# Fitting a minibinder to a bacterial metallophosphoesterase

This site on a bacterial metallophosphoesterase mixes aromatic rings and other nonpolar groups with charged side chains and exposed backbone. A binder has to cover the greasy surface while compensating the polar groups for any water it displaces.

The target sequence is: MRYVIIADIHANLPALQAVLEDTKAQRCTHIACLGDVVGYYFHPKECVDIIRKMGIPCLKGNHDEYCSSNGPLDGFATRAAGYVQWTRDQLTEEDKAWLRGLPYFMTLTGFTIVHATLNRPERWCYVFDKLAAAEHFEHQTTPVCFFGHTHVPMAFVRDSMVRGGTYSNLRVKAGRKYLVNVGSVGQPRDNNPKASYAVYDLGAATIELRRVDYPKPDPGGPGGTNVPVPVQGPPGGPPPFLSRAKDIE

The starting binder, a helical protein of 66 residues, is: SLEEDLREWVKQDPPKEERENLRRAARYLAASIGGSSSEAIAESLRSQGFDPPVIKFFEILIKILT

The predicted pose of the binder on its target:
């Protein structure tokens, strides 16, 4: 079995399409999505349609929760409230019901997936370091767990102690636990604008990080340059990291 | 630049509760490194096996949030 693990798509349709095309060349047998299908970028409906129609395991991320809610946004800064509300307006009630119904974590064949951490997964806590990873490992029952949320690909390994680092290839060794961040499809934050995803080969016991070029995301989506980050008057502008997403070689 | 993108993200995007989670995560990161100067952070992360792009991300994140 060769599992593709994607996360943090964030409505970046060109990035999602490029990743899915790349996965065809990787002889992958399965795909799982760690959540944040929507949020930030310009094609939320299209990304939901693609992932939902694939019928793959899919988790809820924090932006999936924000964008499928009808609740108040007074806890958000003006720009963030703007693109969350715009995203809500692009989604049908059926889309929102699907996003709301997504689980926080899943145990698959021999590994676990979660959006943020297994330590109170609904709280969206960030795992950047070995202390936070140690708290996560107290709840991990499988040898391998994939996570996202930080948009920075890195791995933590526990045997007698917890170590962390970046990776491009990992070998899964018996007697150890692995917590592996797959990075972001749509909004990388590690100073590399290429879309990020991982391939887990269960037979070979290997994890490979992949980085994929993709076409510049269309900030207009349906509506061109009128992407509804806050209308004229409120503080506006594109979501963070958009300029880097546009830097495609 | 990465620093500009991170400042915008931290300032504009997470709701209040997630901003607090993010500040806590930055404090954990700083504590796990055992230093606060940019040079000490980079050296510690390099010795652990982090690549330069991720080291840069962490340097900026700690700078902004601590």
């Amino acid at each position: 079995m060769r599992y593709v693990i994607i996360a943090d798509i964030h409505a970046n349709l060109p990035a999602l399409q490029a990743v899915l095309e790349d996965t065809k060349a990787q002889r992958c047998t399965h795909i799982a999505c760690l959540g944040d299908v929507v949020g930030y970028y310009f094609h939320p409906k299209e990304c939901v349609d693609i992932i939902r129609k694939m019928g793959i395991p899919c988790l809820k991320g924090n932006h999936d929760e924000y964008c499928s809610s009808n609740g108040p946004l007074d806890g958000f800064a003006t720009r963030a409230a703007g693109y969350v509300q715009w995203t809500r307006d692009q989604l049908t009630e059926e889309d929102k019901a699907w996003l709301r119904g997504l689980p926080y974590f899943m145990t698959l064949t021999g590994f676990t997936i979660v959006h943020a951490t297994l330590n109170r997964p609904e709280r969206w806590c960030y795992v950047f370091d070995k202390l936070a990873a140690a708290e996560h490992f107290e709840h991990q029952t499988t040898p391998v767990c994939f996570f996202g949320h930080t948009h920075v690909p890195m791995a933590f390994v526990r045997d007698s102690m917890v170590r962390g680092g970046t990776y491009s290839n990992l070998r899964v060794k018996a007697g150890r636990k692995y917590l592996v961040n797959v990075g972001s499809v749509g909004q990388p934050r590690d100073n590399n604008p290429k879309a990020s995803y991982a391939v887990y080969d269960l037979g070979a016991a290997t994890i490979e990080l992949r980085r994929v070029d993709y076409p510049k995301p269309d900030p207009g989506g349906p509506g061109g340059t009128n992407v509804p980050v806050p209308v004229q008057g409120p503080p506006g502008g594109p979501p963070p990291f958009l300029s880097r997403a546009k830097d495609i070689e | 630049s990465l620093e500009e993108d991170l400042r915008e993200w931290v300032k504009q995007d997470p709701p209040k509760e997630e901003r607090e989670n993010l500040r806590r995560a930055a404090r954990y990161l700083a504590a796990s490194i055992g230093g606060s100067s940019s040079e000490a952070i980079a050296e510690s992360l390099r010795s652990q096996g982090f690549d330069p792009p991720v080291i840069k991300f962490f340097e900026i994140l700690i700078k902004i949030l601590t």

All structures and effects on binding described here are computed predictions, with no laboratory measurement behind them. Each candidate is made from, and compared with, the best design so far, called the parent sequence. Mutations always refer to the binder.

## Helix 2 and its neighbours

The first candidate carries Y28R in helix 2, where the tyrosine rests against target A132 and hydrogen-bonds to target E135. According to the prediction, Y28R makes the binder better at holding the target. The arginine touches target L131 and forms a salt bridge with E135, suggesting that this carboxylate prefers a positive partner to a neutral hydroxyl. Y28R joins the parent sequence.

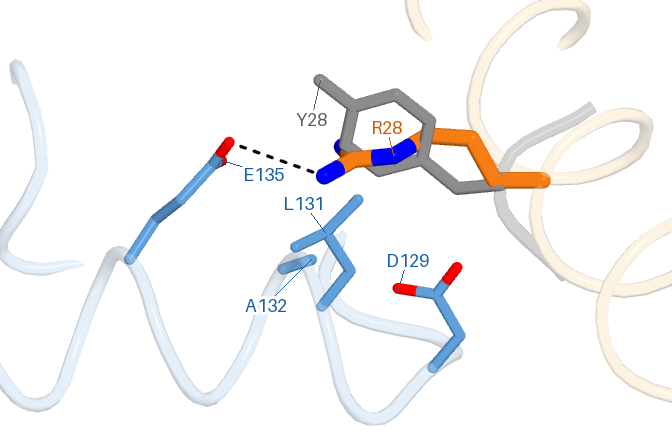
Y28R beside target D129, L131, A132 and E135, with the old side chain gray, the new one orange and target residues blue. In every panel, a dashed line is a polar contact in that particular model; the text counts only contacts that most of the models share.

L22P replaces a helix 2 leucine that lies against target Y126 and F128. Should it be adopted, the target is expected to be held far more weakly, so leucine stays. No reliable bound arrangement emerges. Proline lacks the backbone NH that a helix needs, so it may distort helix 2 as well as uncovering the rings.

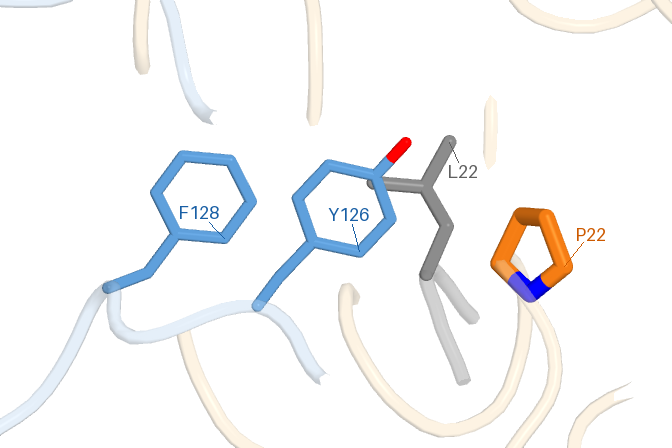
L22P overlaid on the parent's pose, near target Y126 and F128.

E18W, L29R and V54L arrive together. In helix 2, binder E18 hydrogen-bonds to target N62 and Y66, and binder L29 touches target D129; in helix 4, binder V54 meets target V152 and T166. This candidate falls far below the parent sequence in predicted binding and is dropped. Its placement is uncertain. A bulky tryptophan could disrupt the glutamate's polar network, but the mutations' effects cannot be separated.

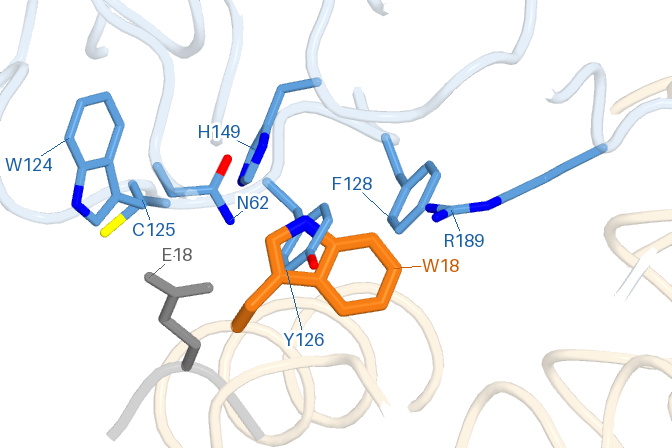
E18W overlaid on the parent's pose, with target residues including N62, W124 and Y126.

## Around helix 1

L2Y changes a leucine near the start of helix 1 that contacts target N191. Relative to the parent sequence, it is predicted to benefit binding. The tyrosine hydrogen-bonds to the backbone of target R189 and lies against R189, D190, N191 and F241. A broad ring with a polar tip seems to suit this mixed surface, and L2Y is carried forward.

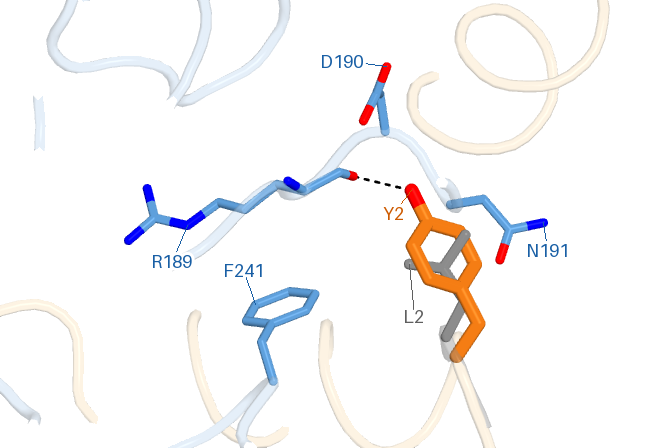
L2Y among target R189, D190, N191 and F241.

The next candidate combines E8D, K16R and Q48G. Binder E8 forms a salt bridge with target R79 and touches P240, binder K16 in helix 2 shares a backbone hydrogen bond with target G75, and binder Q48 in helix 3 grazes target G164. Put simply, the modelled binder sticks about as before, and the parent sequence stands. D8 keeps the salt bridge, R16 the backbone bond and G48 the marginal contact, which probably explains the tie.

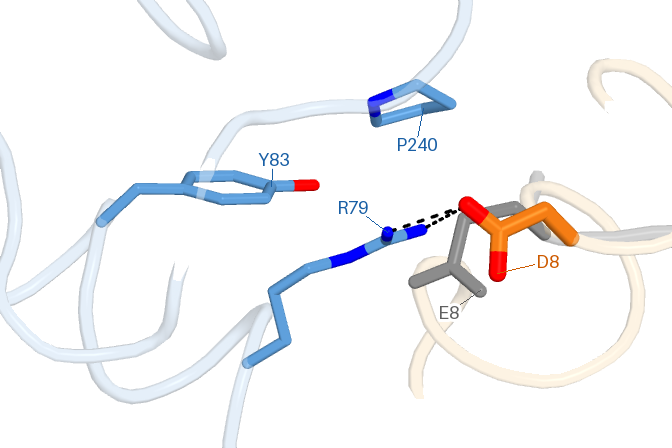
E8D near target R79, Y83 and P240.

L6D puts an acid where a helix 1 leucine leans on target F241. According to the prediction, the binder becomes far worse at holding the target, so L6 remains. The aspartate only brushes target R189, the binder shifts, and its Y2 loses the hydrogen bond to that residue's backbone. A short, charged side chain is probably a poor cover for a phenyl ring.

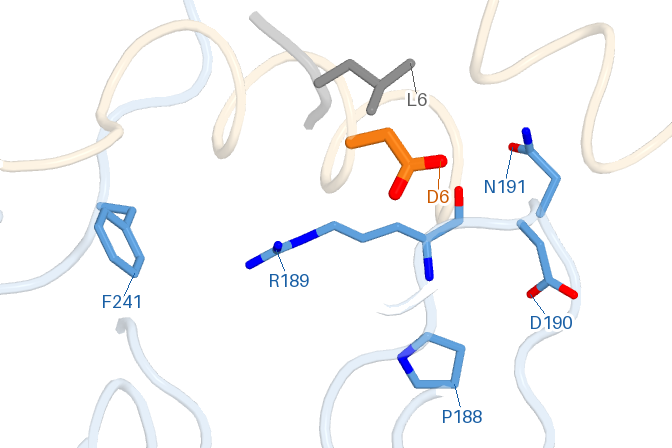
L6D with target P188, R189, D190, N191 and F241.

## The loop before helix 4

F50Q alters a loop phenylalanine that covers target M154, G164 and G165. If it is adopted, the predicted hold is far weaker, so it is set aside. The glutamine makes only glancing contact with those residues and target T166. Its polar amide likely cannot replace nonpolar packing against the methionine.

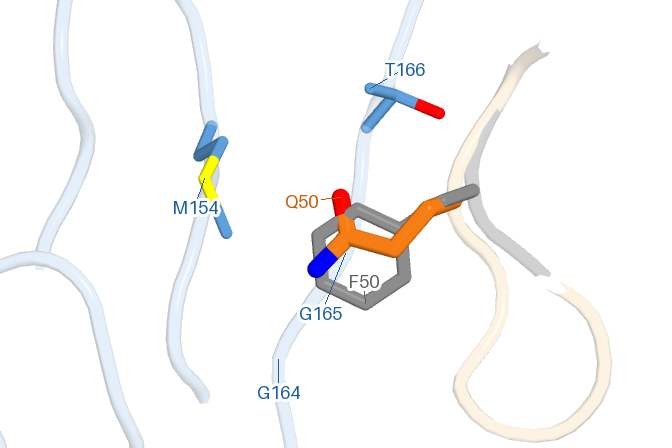
F50Q beside target M154, G164, G165 and T166.

Next door, D51P replaces an aspartate that hydrogen-bonds to target T166 through both backbone and side chain. This candidate greatly underperforms the parent sequence in computed binding and is discarded. Proline still touches T166 but makes neither bond, plausibly because it has no backbone NH and no polar side chain.

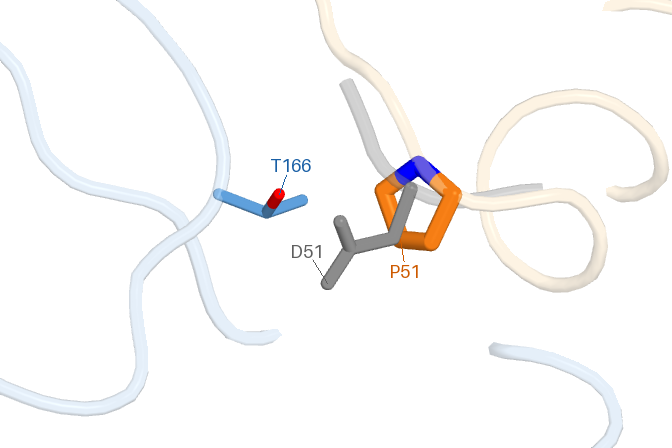
D51P next to target T166.

## The contact faces of the helices

W9D removes a helix 1 tryptophan nestled against target Y126, R189 and P240. It is predicted to be strongly detrimental to binding, and W9 is retained. The aspartate forms a salt bridge with R189 and touches target P240 and F241. Evidently a new charge pair is no guarantee: here it probably cannot repay the loss of a large aromatic surface.

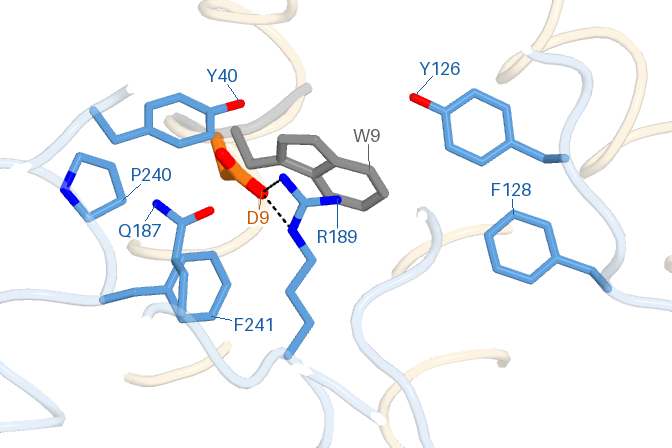
W9D among target residues including Y126, R189, P240 and F241.

Another candidate brings E8Y, S32L and Q48E. Binder E8 pairs with target R79, binder S32 in helix 2 has no persistent partner, and binder Q48 skims target G164. In short, the trio is predicted to make the binder stick more tightly, and all three enter the parent sequence. Y8 hydrogen-bonds to target R79 and lies against it and P240, L32 reaches target D129 and L131, and E48 stays peripheral. Added packing may be responsible, though no single mutation can take the credit.

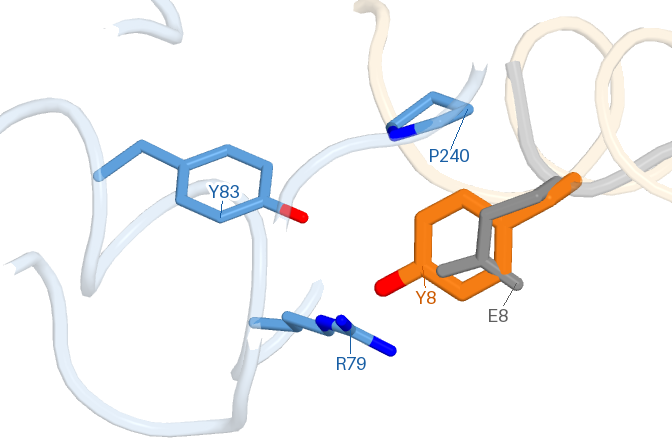
E8Y with target R79, Y83 and P240.

V54T adds a hydroxyl where the helix 4 valine touches target V152 and T166. The prediction leaves the binder about as good at holding the target, and valine stays. Threonine keeps only the T166 contact, and binder D51 loses its side-chain bond to that residue. The similar branched shape may make these losses tolerable.

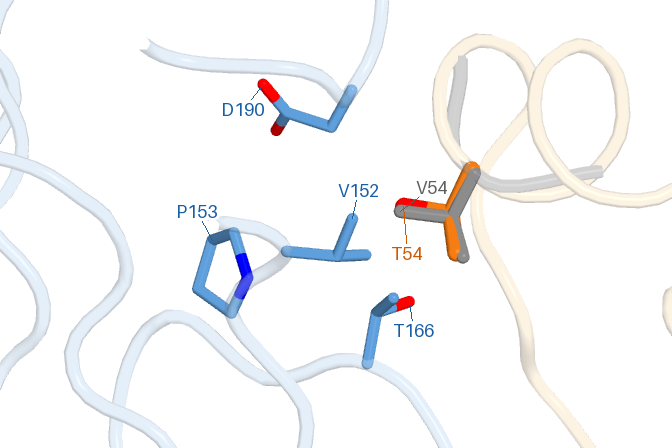
V54T near target V152, P153, T166 and D190.

D5E lengthens a helix 1 aspartate that contacts target P240 and F241 and hydrogen-bonds to the latter's backbone. Should it be adopted, the target is expected to be held about equally tightly, so D5 remains. Glutamate preserves those contacts and adds a hydrogen bond to target S243, perhaps worth little in competition with water.

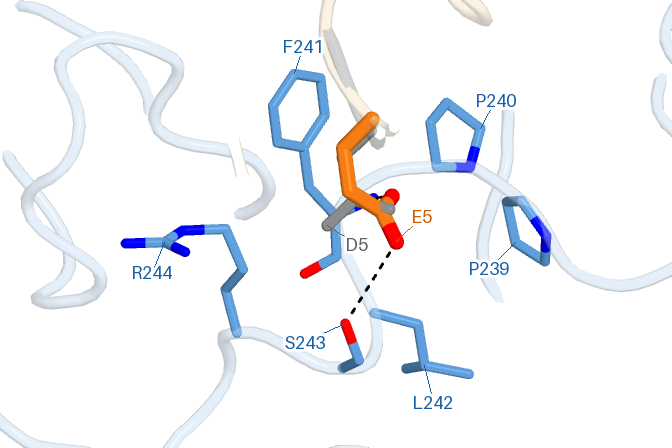
D5E along the target stretch from P239 to R244.

E18Y, L22M and A25R all fall in helix 2. Binder E18 hydrogen-bonds to target N62, Y66 and Y126, binder L22 covers target Y126 and F128, and binder A25 lightly meets those two rings and target D129. The candidate trails the parent sequence by a wide margin in predicted binding and is not kept. It cannot be placed with confidence. Crowding is a possible cause, since both tyrosine and arginine add bulk.

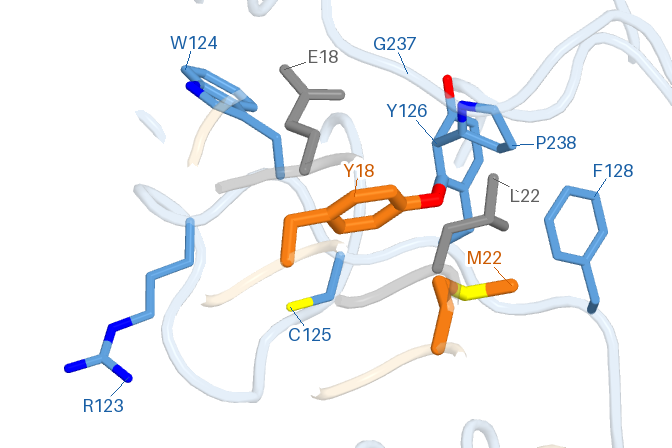
E18Y and L22M with target residues including R123, W124, Y126 and F128.

## The loops and flanking contacts

D13A, L32I and F58D are tried together. Binder D13, in the loop after helix 1, touches target Y40 and P240; binder L32 meets target D129 and L131; and binder F58, in helix 4, rests on target F128 and M154. The combination is computed to be highly detrimental to binding and is dropped. No dependable pose results. Putting a charge against the nonpolar partners of F58 is a reasonable suspect, but it is not tested alone.

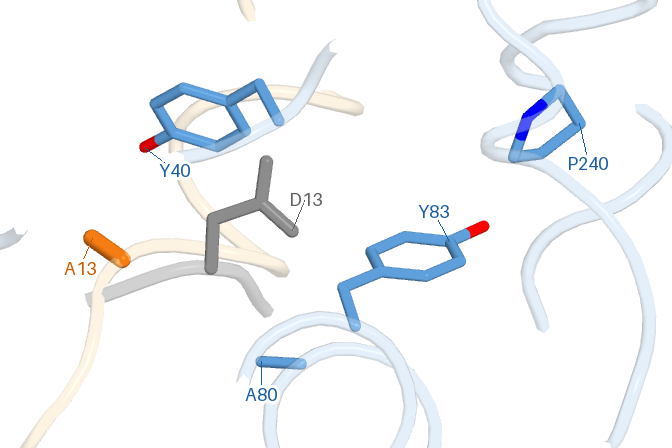
D13A near target Y40, A80, Y83 and P240.

P15S replaces a loop proline seated against target Y66 and F76. Put simply, the modelled binder sticks far less tightly, so proline stays. Serine hydrogen-bonds to Y66 and still touches F76, but binder D5 loses its grip on target F241. The proline ring may both fit the aromatic pair and stiffen the loop that positions helix 1.

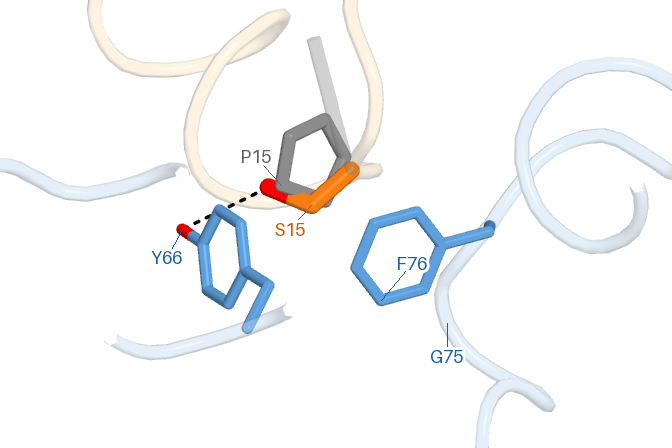
P15S beside target Y66, G75 and F76.

F50I puts a branched hydrocarbon in place of the ring covering target M154, G164 and G165. According to the prediction, the binder is about as good at holding the target, and F50 is kept. Isoleucine gives up the glycines but retains M154, which binder V54 now also touches. Set beside F50Q, this suggests that nonpolar contact with the methionine matters more than aromaticity.

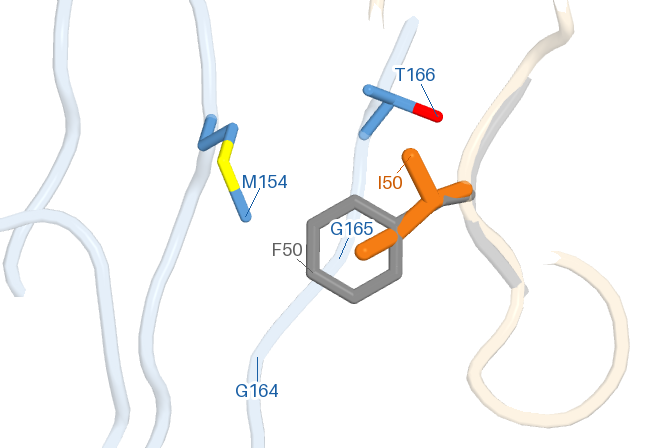
F50I with target M154, G164, G165 and T166.

R19S, N21A and L32R change helix 2, where binder R19 grazes target G75 and A77, binder N21 hydrogen-bonds to the backbone of target R123, and binder L32 contacts target D129 and L131. With these adopted, the target is expected to be held more weakly, so the parent sequence stands. S19 has no lasting contact, A21 loses the hydrogen bond, and R32 touches L131 but sits near the positive target K130. Both the missing bond and charge repulsion could contribute.

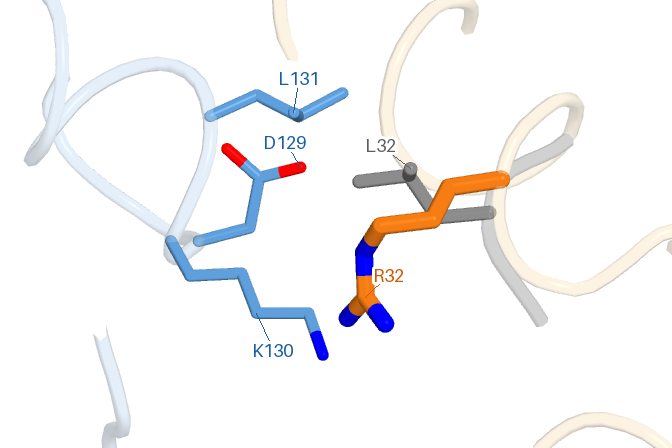
L32R beside target D129, K130 and L131.

## The whole interface

The best design carries L2Y, E8Y, Y28R, S32L and Q48E. Its interface is confidently modelled, and it is predicted to bind far better than the starting binder.

Its sequence is: SYEEDLRYWVKQDPPKEERENLRRAARRLAALIGGSSSEAIAESLRSEGFDPPVIKFFEILIKILT

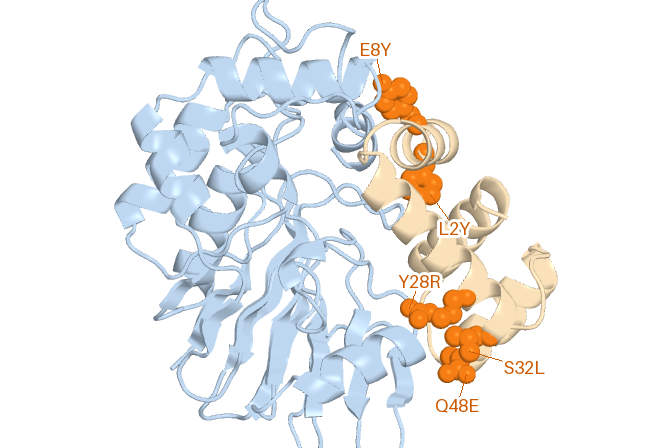
The final complex, with the target pale blue, the binder pale orange and side chains that differ from the start as orange spheres.

The predictions favor nonpolar binder side chains on the target's rings and methionine: L6 on target F241, W9 on target Y126 and neighbouring R189, P15 on target Y66 and F76, and phenylalanine or isoleucine at position 50 on target M154. Binder L22, F57, F58 and L61 surround target F128, although their individual packing contributions are not isolated.

Around these patches, the predictions favor matched polar partners: binder Y2 for the backbone of target R189, binder R28 for target D129 and E135, and binder D51 for target T166. Support for binder Y8, E18 and L32 comes only from combined mutations, while positions 5 and 54 tolerate conservative swaps.

They disfavor aspartate at binder position 6 or 9, serine at 15, glutamine at 50, proline at 22 or 51 and, less certainly, bulky rings at 18 or a positive charge at 32. On this surface, they favor adding a hydrogen bond or salt bridge where the existing packing survives.